A glutamate sits among hydrophobic neighbours on a β-strand of YigI, a medium/long-chain acyl-CoA thioesterase from Pseudomonadota, and around it lies the site addressed by this 67-residue minibinder. All structures and affinities described here were predictions, with no experimental measurements behind them.

Target: MKLQPVNPNYKSLVRKSFAKQGLMGHIGAELITIRPGFSEIHLPYCNSVSQQHGLFHGGVTASILDTAGGYAGLSLFDADDGVLTVEFKVNLIAPAMGDDLIARGEVVKYGKSLTVTRGEAIVIKNGVKTPCAIMQQTLMRIVDQPDVTG

Starting binder: SELEEALKYFDDDDVEALRILLEEPKRIDEAFEKGGIKSVTITVRNFGEPEKPFKILFEALYAEIFN

Folding the sequences together gives this model.
């Protein structure tokens, strides 16, 4: 699907919003791709993001999927709009064992107020990629609220 | 009705998007079950007061699709 951004400065807006996220900074997540209706987040493995058996924690995987979907949606919004996740569902489908975790989010359908996204998380070990989670998500577009931008 | 008032906040594309969202997880879970694939599911829903029109629409469509 070829999507056209309303805001020509959407990349800068999204990257500024990502930089403000305390959680993404805390875990070492990086926004590596942003296109209209699509985003991709990279998380290097470290002990602080692990669960008790040395895998990427399922909650961390869910968090970067939620964030990737959110920015996929935000990339299509007006400059002063905010984004809020109103629900999402993640299936953890394989052990997340590896050195790097990639979360991808893409817009599936949207209207005036709602945006539905899909996500996929892929763990990379020694160059081998394994899908480890999938997501479906609904975002709400927030307008005319100065405290809820980005 | 409450639904009629809630629908004032949403256009036809919003409703179609939510139908896709509600139907897709059902198809995915059924496919995993038929294929013998086990997964752990995490679901997060935030239906607070600022999102009340969304909650009303969500519940109406949920009832239509699953009842």
């Amino acid at each position: 699907m070829k999507l056209q951004p309303v805001n020509p400065n959407y990349k800068s807006l999204v990257r500024k919003s990502f930089a403000k996220q305390g959680l993404m900074g805390h875990i070492g997540a990086e926004l590596i791709t942003i296109r209209p209706g699509f985003s991709e987040i990279h998380l290097p493995y470290c002990n602080s993001v692990s669960q008790q058996h040395g895998l990427f924690h399922g909650g961390v995987t869910a968090s970067i999927l939620d964030t990737a979907g959110g920015y996929a949606g935000l990339s299509l919004f007006d400059a002063d709009d905010g984004v809020l996740t109103v629900e999402f569902k993640v299936n953890l489908i394989a052990p997340a064992m590896g050195d790097d975790l990639i979360a991808r989010g893409e817009v599936v359908k949207y209207g005036k107020s709602l945006t539905v996204t899909r996500g996929e998380a892929i763990v990379i070990k020694n160059g081998v990629k394994t899908p480890c989670a999938i997501m479906q998500q609904t975002l709400m577009r927030i307008v005319d609220q100065p405290d809820v931008t980005g | 009705s409450e639904l009629e008032e809630a629908l004032k906040y949403f256009d036809d594309d919003d409703v179609e998007a939510l139908r896709i969202l509600l139907e897709e997880p059902k198809r995915i879970d059924e496919a995993f079950e038929k294929g013998g694939i086990k997964s752990v599911t995490i679901t997060v829903r935030n239906f607070g007061e600022p999102e009340k029109p969304f909650k009303i629409l969500f519940e109406a469509l949920y009832a239509e699709i699953f009842n």

The binder's strand paired with the target's strand from V86 to L92, which carries that glutamate, E87. Its second helix lay across the adjoining sheet, from target K109 to K89, while binder D14 hydrogen-bonded to the backbone of target residues 112–114. Each candidate was made from, and compared with, the best design so far.

The first candidate, P25→Q + R45→Y, had higher predicted affinity. In the second helix, Q25 lay against target K89 and Q136 as proline had. On the strand, Y45 gave up arginine's contact with target E87 and made a backbone hydrogen bond to V86, though binder V40 lost its pairing with target L92. Removing a helical proline may have helped, but the edits arrived together, and both were kept.

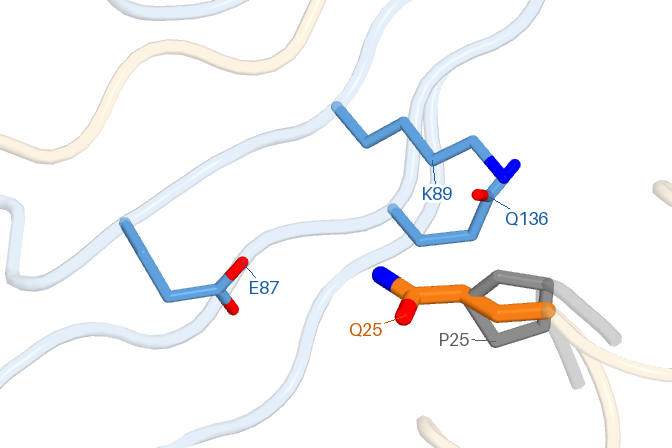
P25→Q near target E87, K89 and Q136, with the old side chain gray, the new one orange and target residues blue. In every panel, a dashed line is a polar contact in that particular model; some don't hold up in repeat predictions, and the text doesn't count them.

N46→S + F47→L left predicted affinity about the same. Both loop residues had only grazed the target. Afterwards S46 made no lasting contact and L47 rested on target V86, an apparently even trade that was not retained.

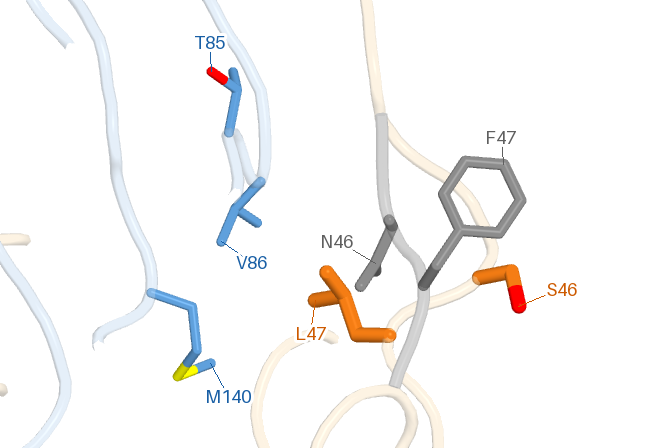
N46→S + F47→L beside target T85, V86 and M140.

With I37→R, predicted affinity rose. This loop position lost its packing against target I93, and the arginine found no stable partner, so its own contacts did not explain the gain. Elsewhere, binder V44, N46 and F54 picked up contacts with target F88, T85 and E87, perhaps reflecting better seating. R37 was carried forward.

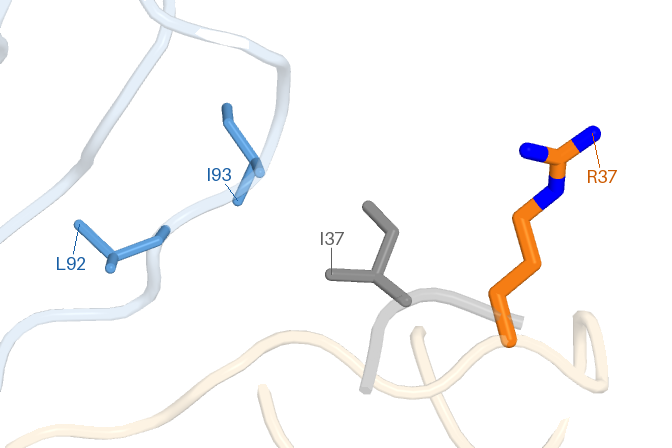
I37→R near target L92 and I93.

F10→Q lowered predicted affinity. From the loop before the second helix, phenylalanine had covered target S113 and L114, whereas glutamine held neither. Binder Y9 and D14 each lost a hydrogen bond to the target's backbone too, suggesting that the ring had steadied this corner. F10 stayed.

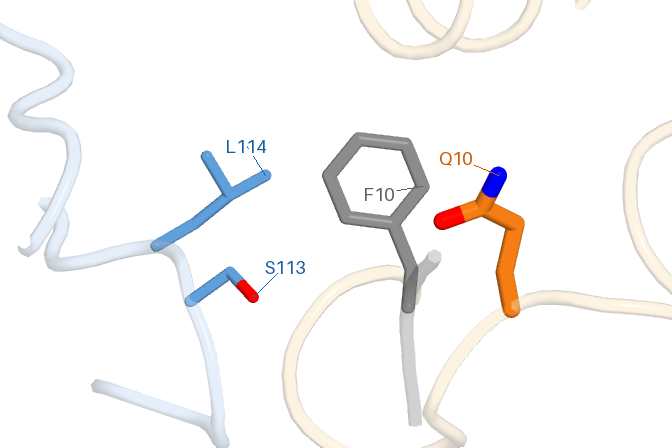
F10→Q beside target S113 and L114.

Q25→T made no appreciable difference to predicted affinity. The shorter threonine still touched target K89 but no longer reached Q136, a contact that seemed dispensable. Glutamine remained.

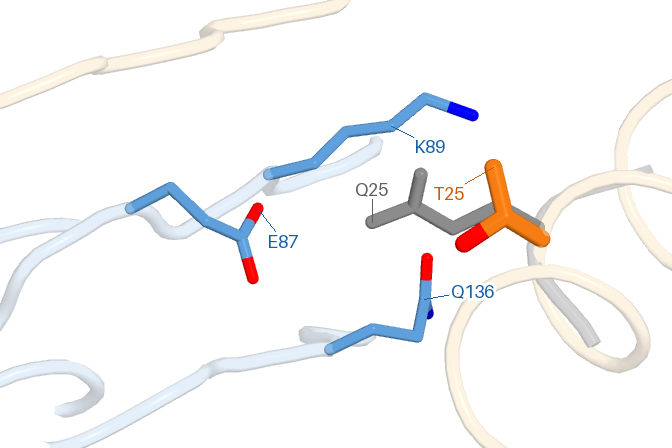
Q25→T with target E87, K89 and Q136.

For D13→G + A17→G, predicted affinity was lower. D13 had formed a salt bridge with target K109, and A17 had nestled against K109 and V116; the glycines scarcely reached them. Glycine also tends to loosen a helix, so either lost contact or added flexibility could have been responsible. The pair was dropped.

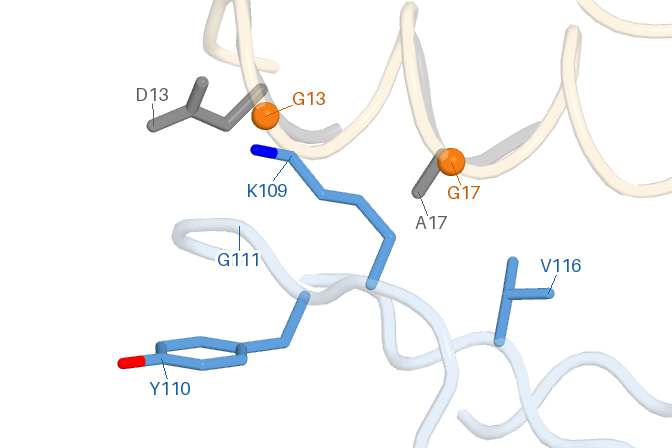
D13→G + A17→G facing target K109, Y110, G111 and V116.

I42→V + Y45→Q gave essentially unchanged predicted affinity. V42 preserved the backbone hydrogen bond to target V90, as one would expect of another strand-favoring residue, while Q45 largely let go of target E87, which tyrosine had by then been touching. The ring appeared inessential, but neither edit was adopted.

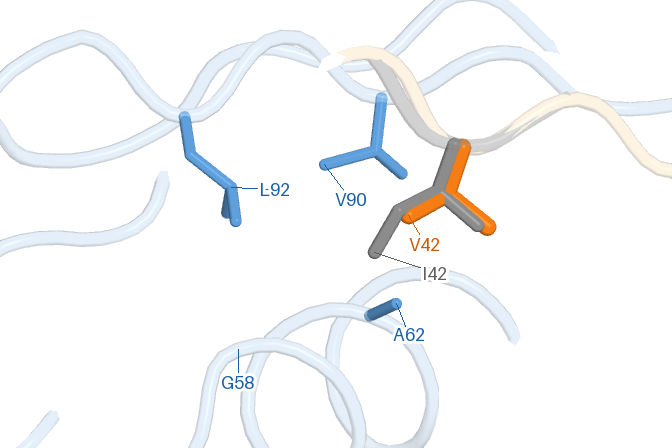
I42→V among target G58, A62, V90 and L92.

The reversion Q25→P brought far lower predicted affinity and was discarded. Proline touched the same target residues, K89 and Q136, and only binder I28's contact with Q136 disappeared. Since threonine had been tolerated, the likelier cause was the backbone: proline lacks the amide hydrogen that a helix needs. This pointed to Q25 as a contributor to the first candidate's gain.

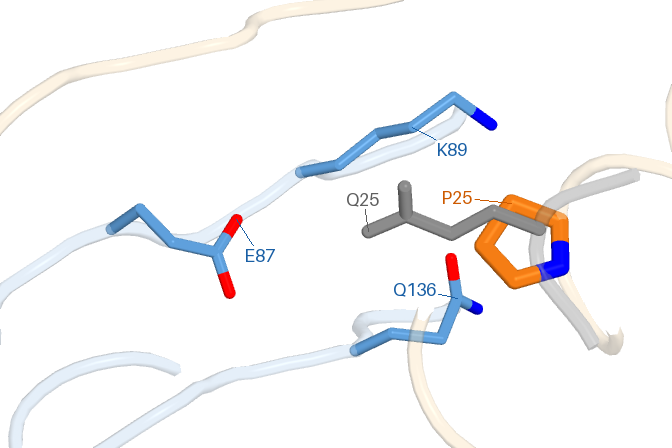
Q25→P near target E87, K89 and Q136.

Predicted affinity fell with L21→F. The ring met the same target residues as leucine had from the middle of the second helix: E87, V116, Q136 and Q137. Binder Q25 and T41 lost contacts with target Q136 and K89, however, as though the extra bulk had displaced its neighbours. The edit was set aside.

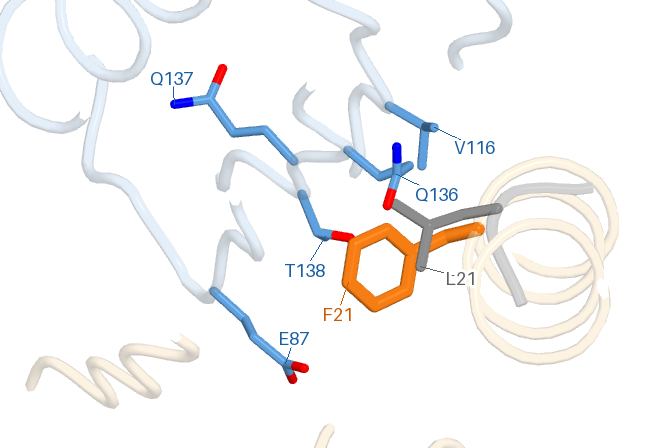
L21→F against target E87, V116, Q136, Q137 and T138.

D13→S + I42→D sent predicted affinity far lower. No reliable bound arrangement emerged, so new contacts could not be read. Serine removed the charge that had paired with target K109, and aspartate, a poor strand former, put a charge opposite hydrophobic target V90. Either could have mattered, and neither was kept.

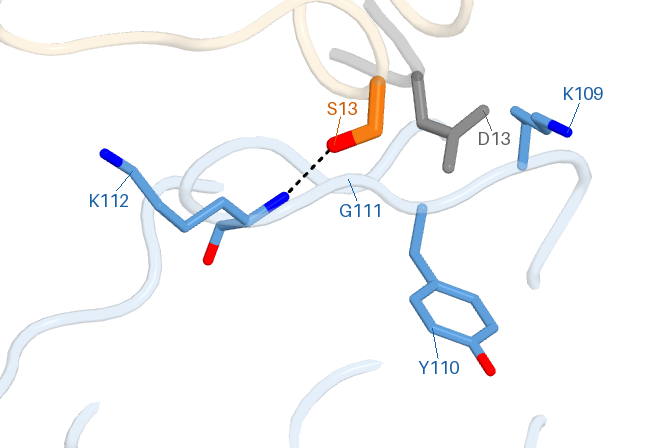
D13→S with target K109, Y110, G111 and K112.

L21→N produced higher predicted affinity. Where leucine had only packed, asparagine hydrogen-bonded to target E87, T138 and the backbone of Q137 while still touching V116. Binder Q25 gained a hydrogen bond to E87 as well. A compact amide probably satisfied polar groups that leucine had merely covered, and this became the best design so far.

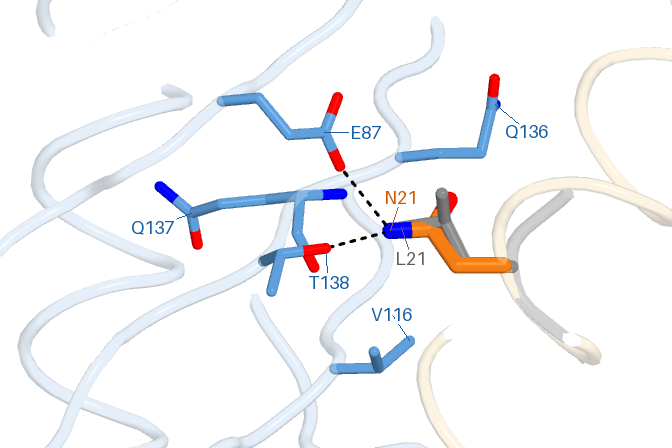
L21→N among target E87, V116, Q136, Q137 and T138.

After D13→Q, predicted affinity was lower. The salt bridge to target K109 became a neutral hydrogen bond, and farther away binder V40 and T41 lost hydrogen bonds to target L92 and N91. The missing charge or a shift caused by the longer side chain might have been the cost. Aspartate stayed.

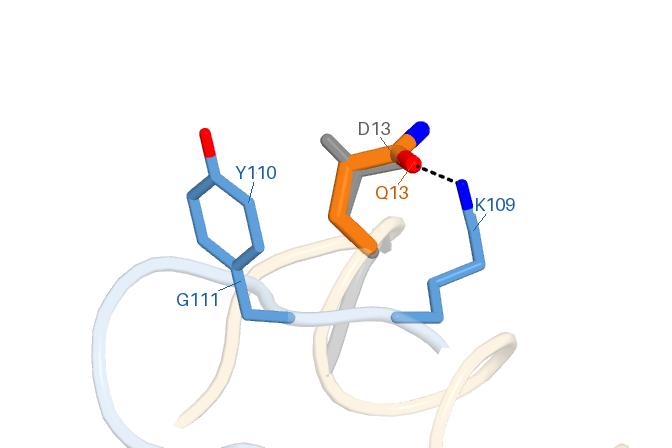
D13→Q beside target K109, Y110 and G111.

S39→V + E51→F raised predicted affinity, and both loop edits were retained. V39 traded serine's hydrogen bond to target N91 for packing on I93. F51 covered target L84, V86 and M140, where glutamate had held no persistent contact. An aromatic ring plausibly suited that greasy patch better than a carboxylate, though its share of the gain was not isolated.

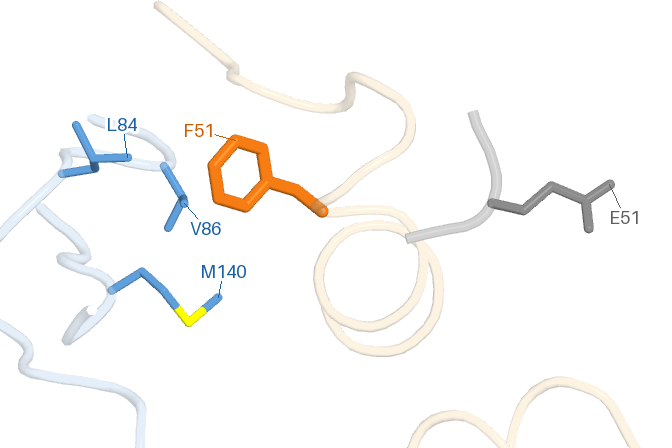
E51→F at target L84, V86 and M140, with the old binder laid onto the new pose.

A17→L reduced predicted affinity. Leucine added target Y110 and L114 to alanine's contacts with K109 and V116, but binder E16 came off K109. The helix may have sat too close to the sheet to accept a larger side chain, and alanine was kept.

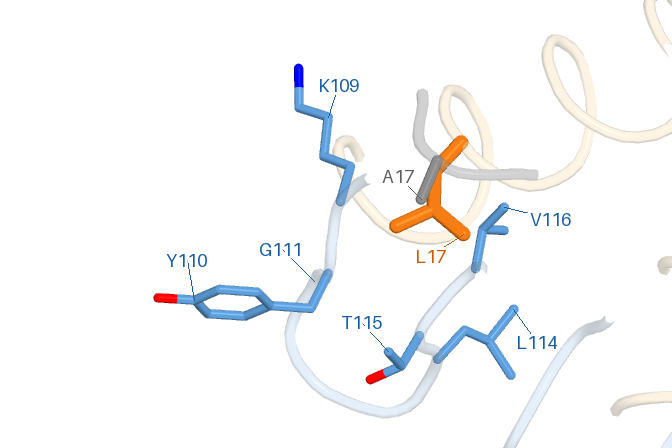
A17→L facing target K109, Y110, G111, L114, T115 and V116.

Predicted affinity held about level with D13→N + E24→D. N13 only brushed target K109, and D24 lost glutamate's faint contact with target Q136. Unless the edits offset each other, the salt bridge was not essential, and glutamine's earlier penalty may have owed more to length than to charge. The pair was not taken forward.

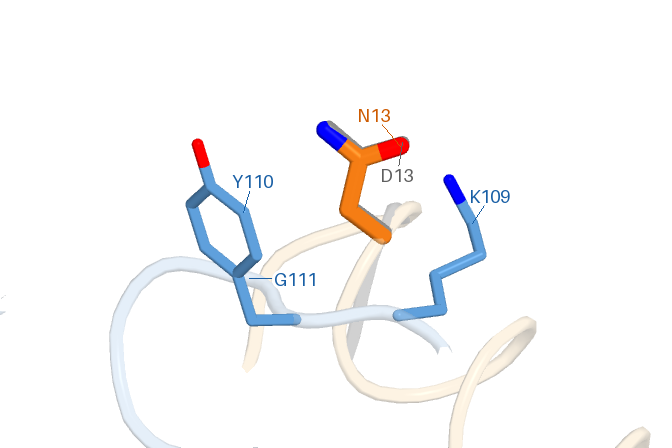
D13→N near target K109, Y110 and G111.

With N21→Y, predicted affinity was far lower. Tyrosine kept a hydrogen bond to target E87 and packed more broadly, but lost the bond to T138, while binder Q25 and F54 both came away from E87. As with phenylalanine, a ring seemed too large here, and N21 remained.

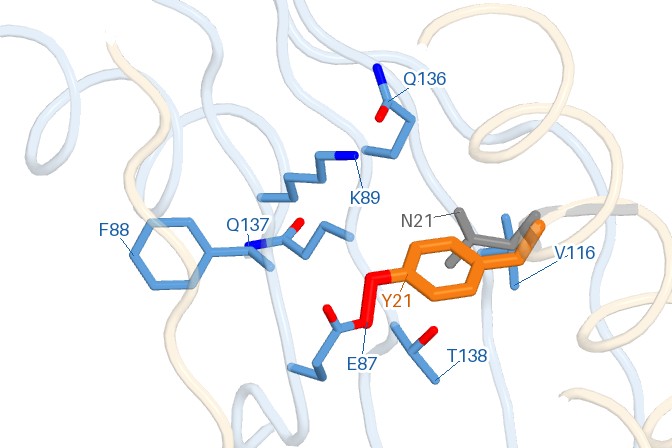
N21→Y amid target E87, F88, K89, V116, Q136, Q137 and T138.

The best design overall therefore carried L21→N + P25→Q + I37→R + S39→V + R45→Y + E51→F. Its predicted affinity was far higher than the starting binder's, and its interface was modelled with confidence, with R37 now hydrogen-bonded to the backbone of target I93.

Final binder: SELEEALKYFDDDDVEALRINLEEQKRIDEAFEKGGRKVVTITVYNFGEPFKPFKILFEALYAEIFN

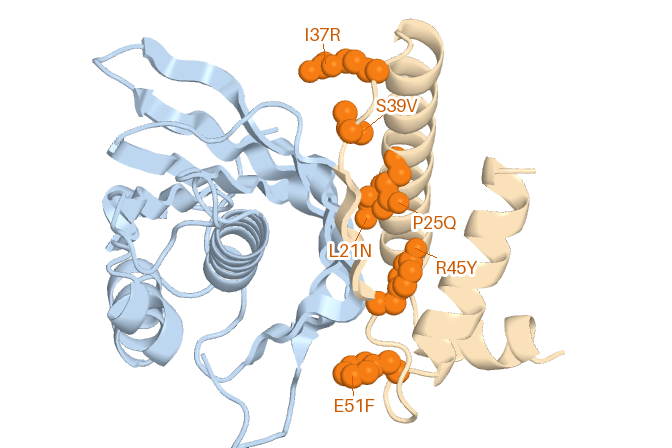
The final complex, with the target pale blue, the binder pale orange and side chains that differ from the start as orange spheres.

For this target, the predictions favored a binder strand paired along target V86–L92, with isoleucine or valine at binder position 42, beside an unbroken helix. On that helix they preferred a compact amide at 21 to bond with target E87 and T138, glutamine or threonine at 25, alanine at 17, and aspartate or possibly asparagine at 13, near target K109. Binder D14 and D29 kept their polar contacts with the target's 112–114 backbone and K89, though neither was varied. Hydrophobic cover was favored at the margins, with binder F10 on target L114 and, as a pair, V39 on target I93 and F51 on target L84, V86 and M140. The predictions argued against proline at 25, rings at 21, leucine at 17 and glutamine at 10 or 13, and, from paired edits only, against glycines in the helix or aspartate at 42.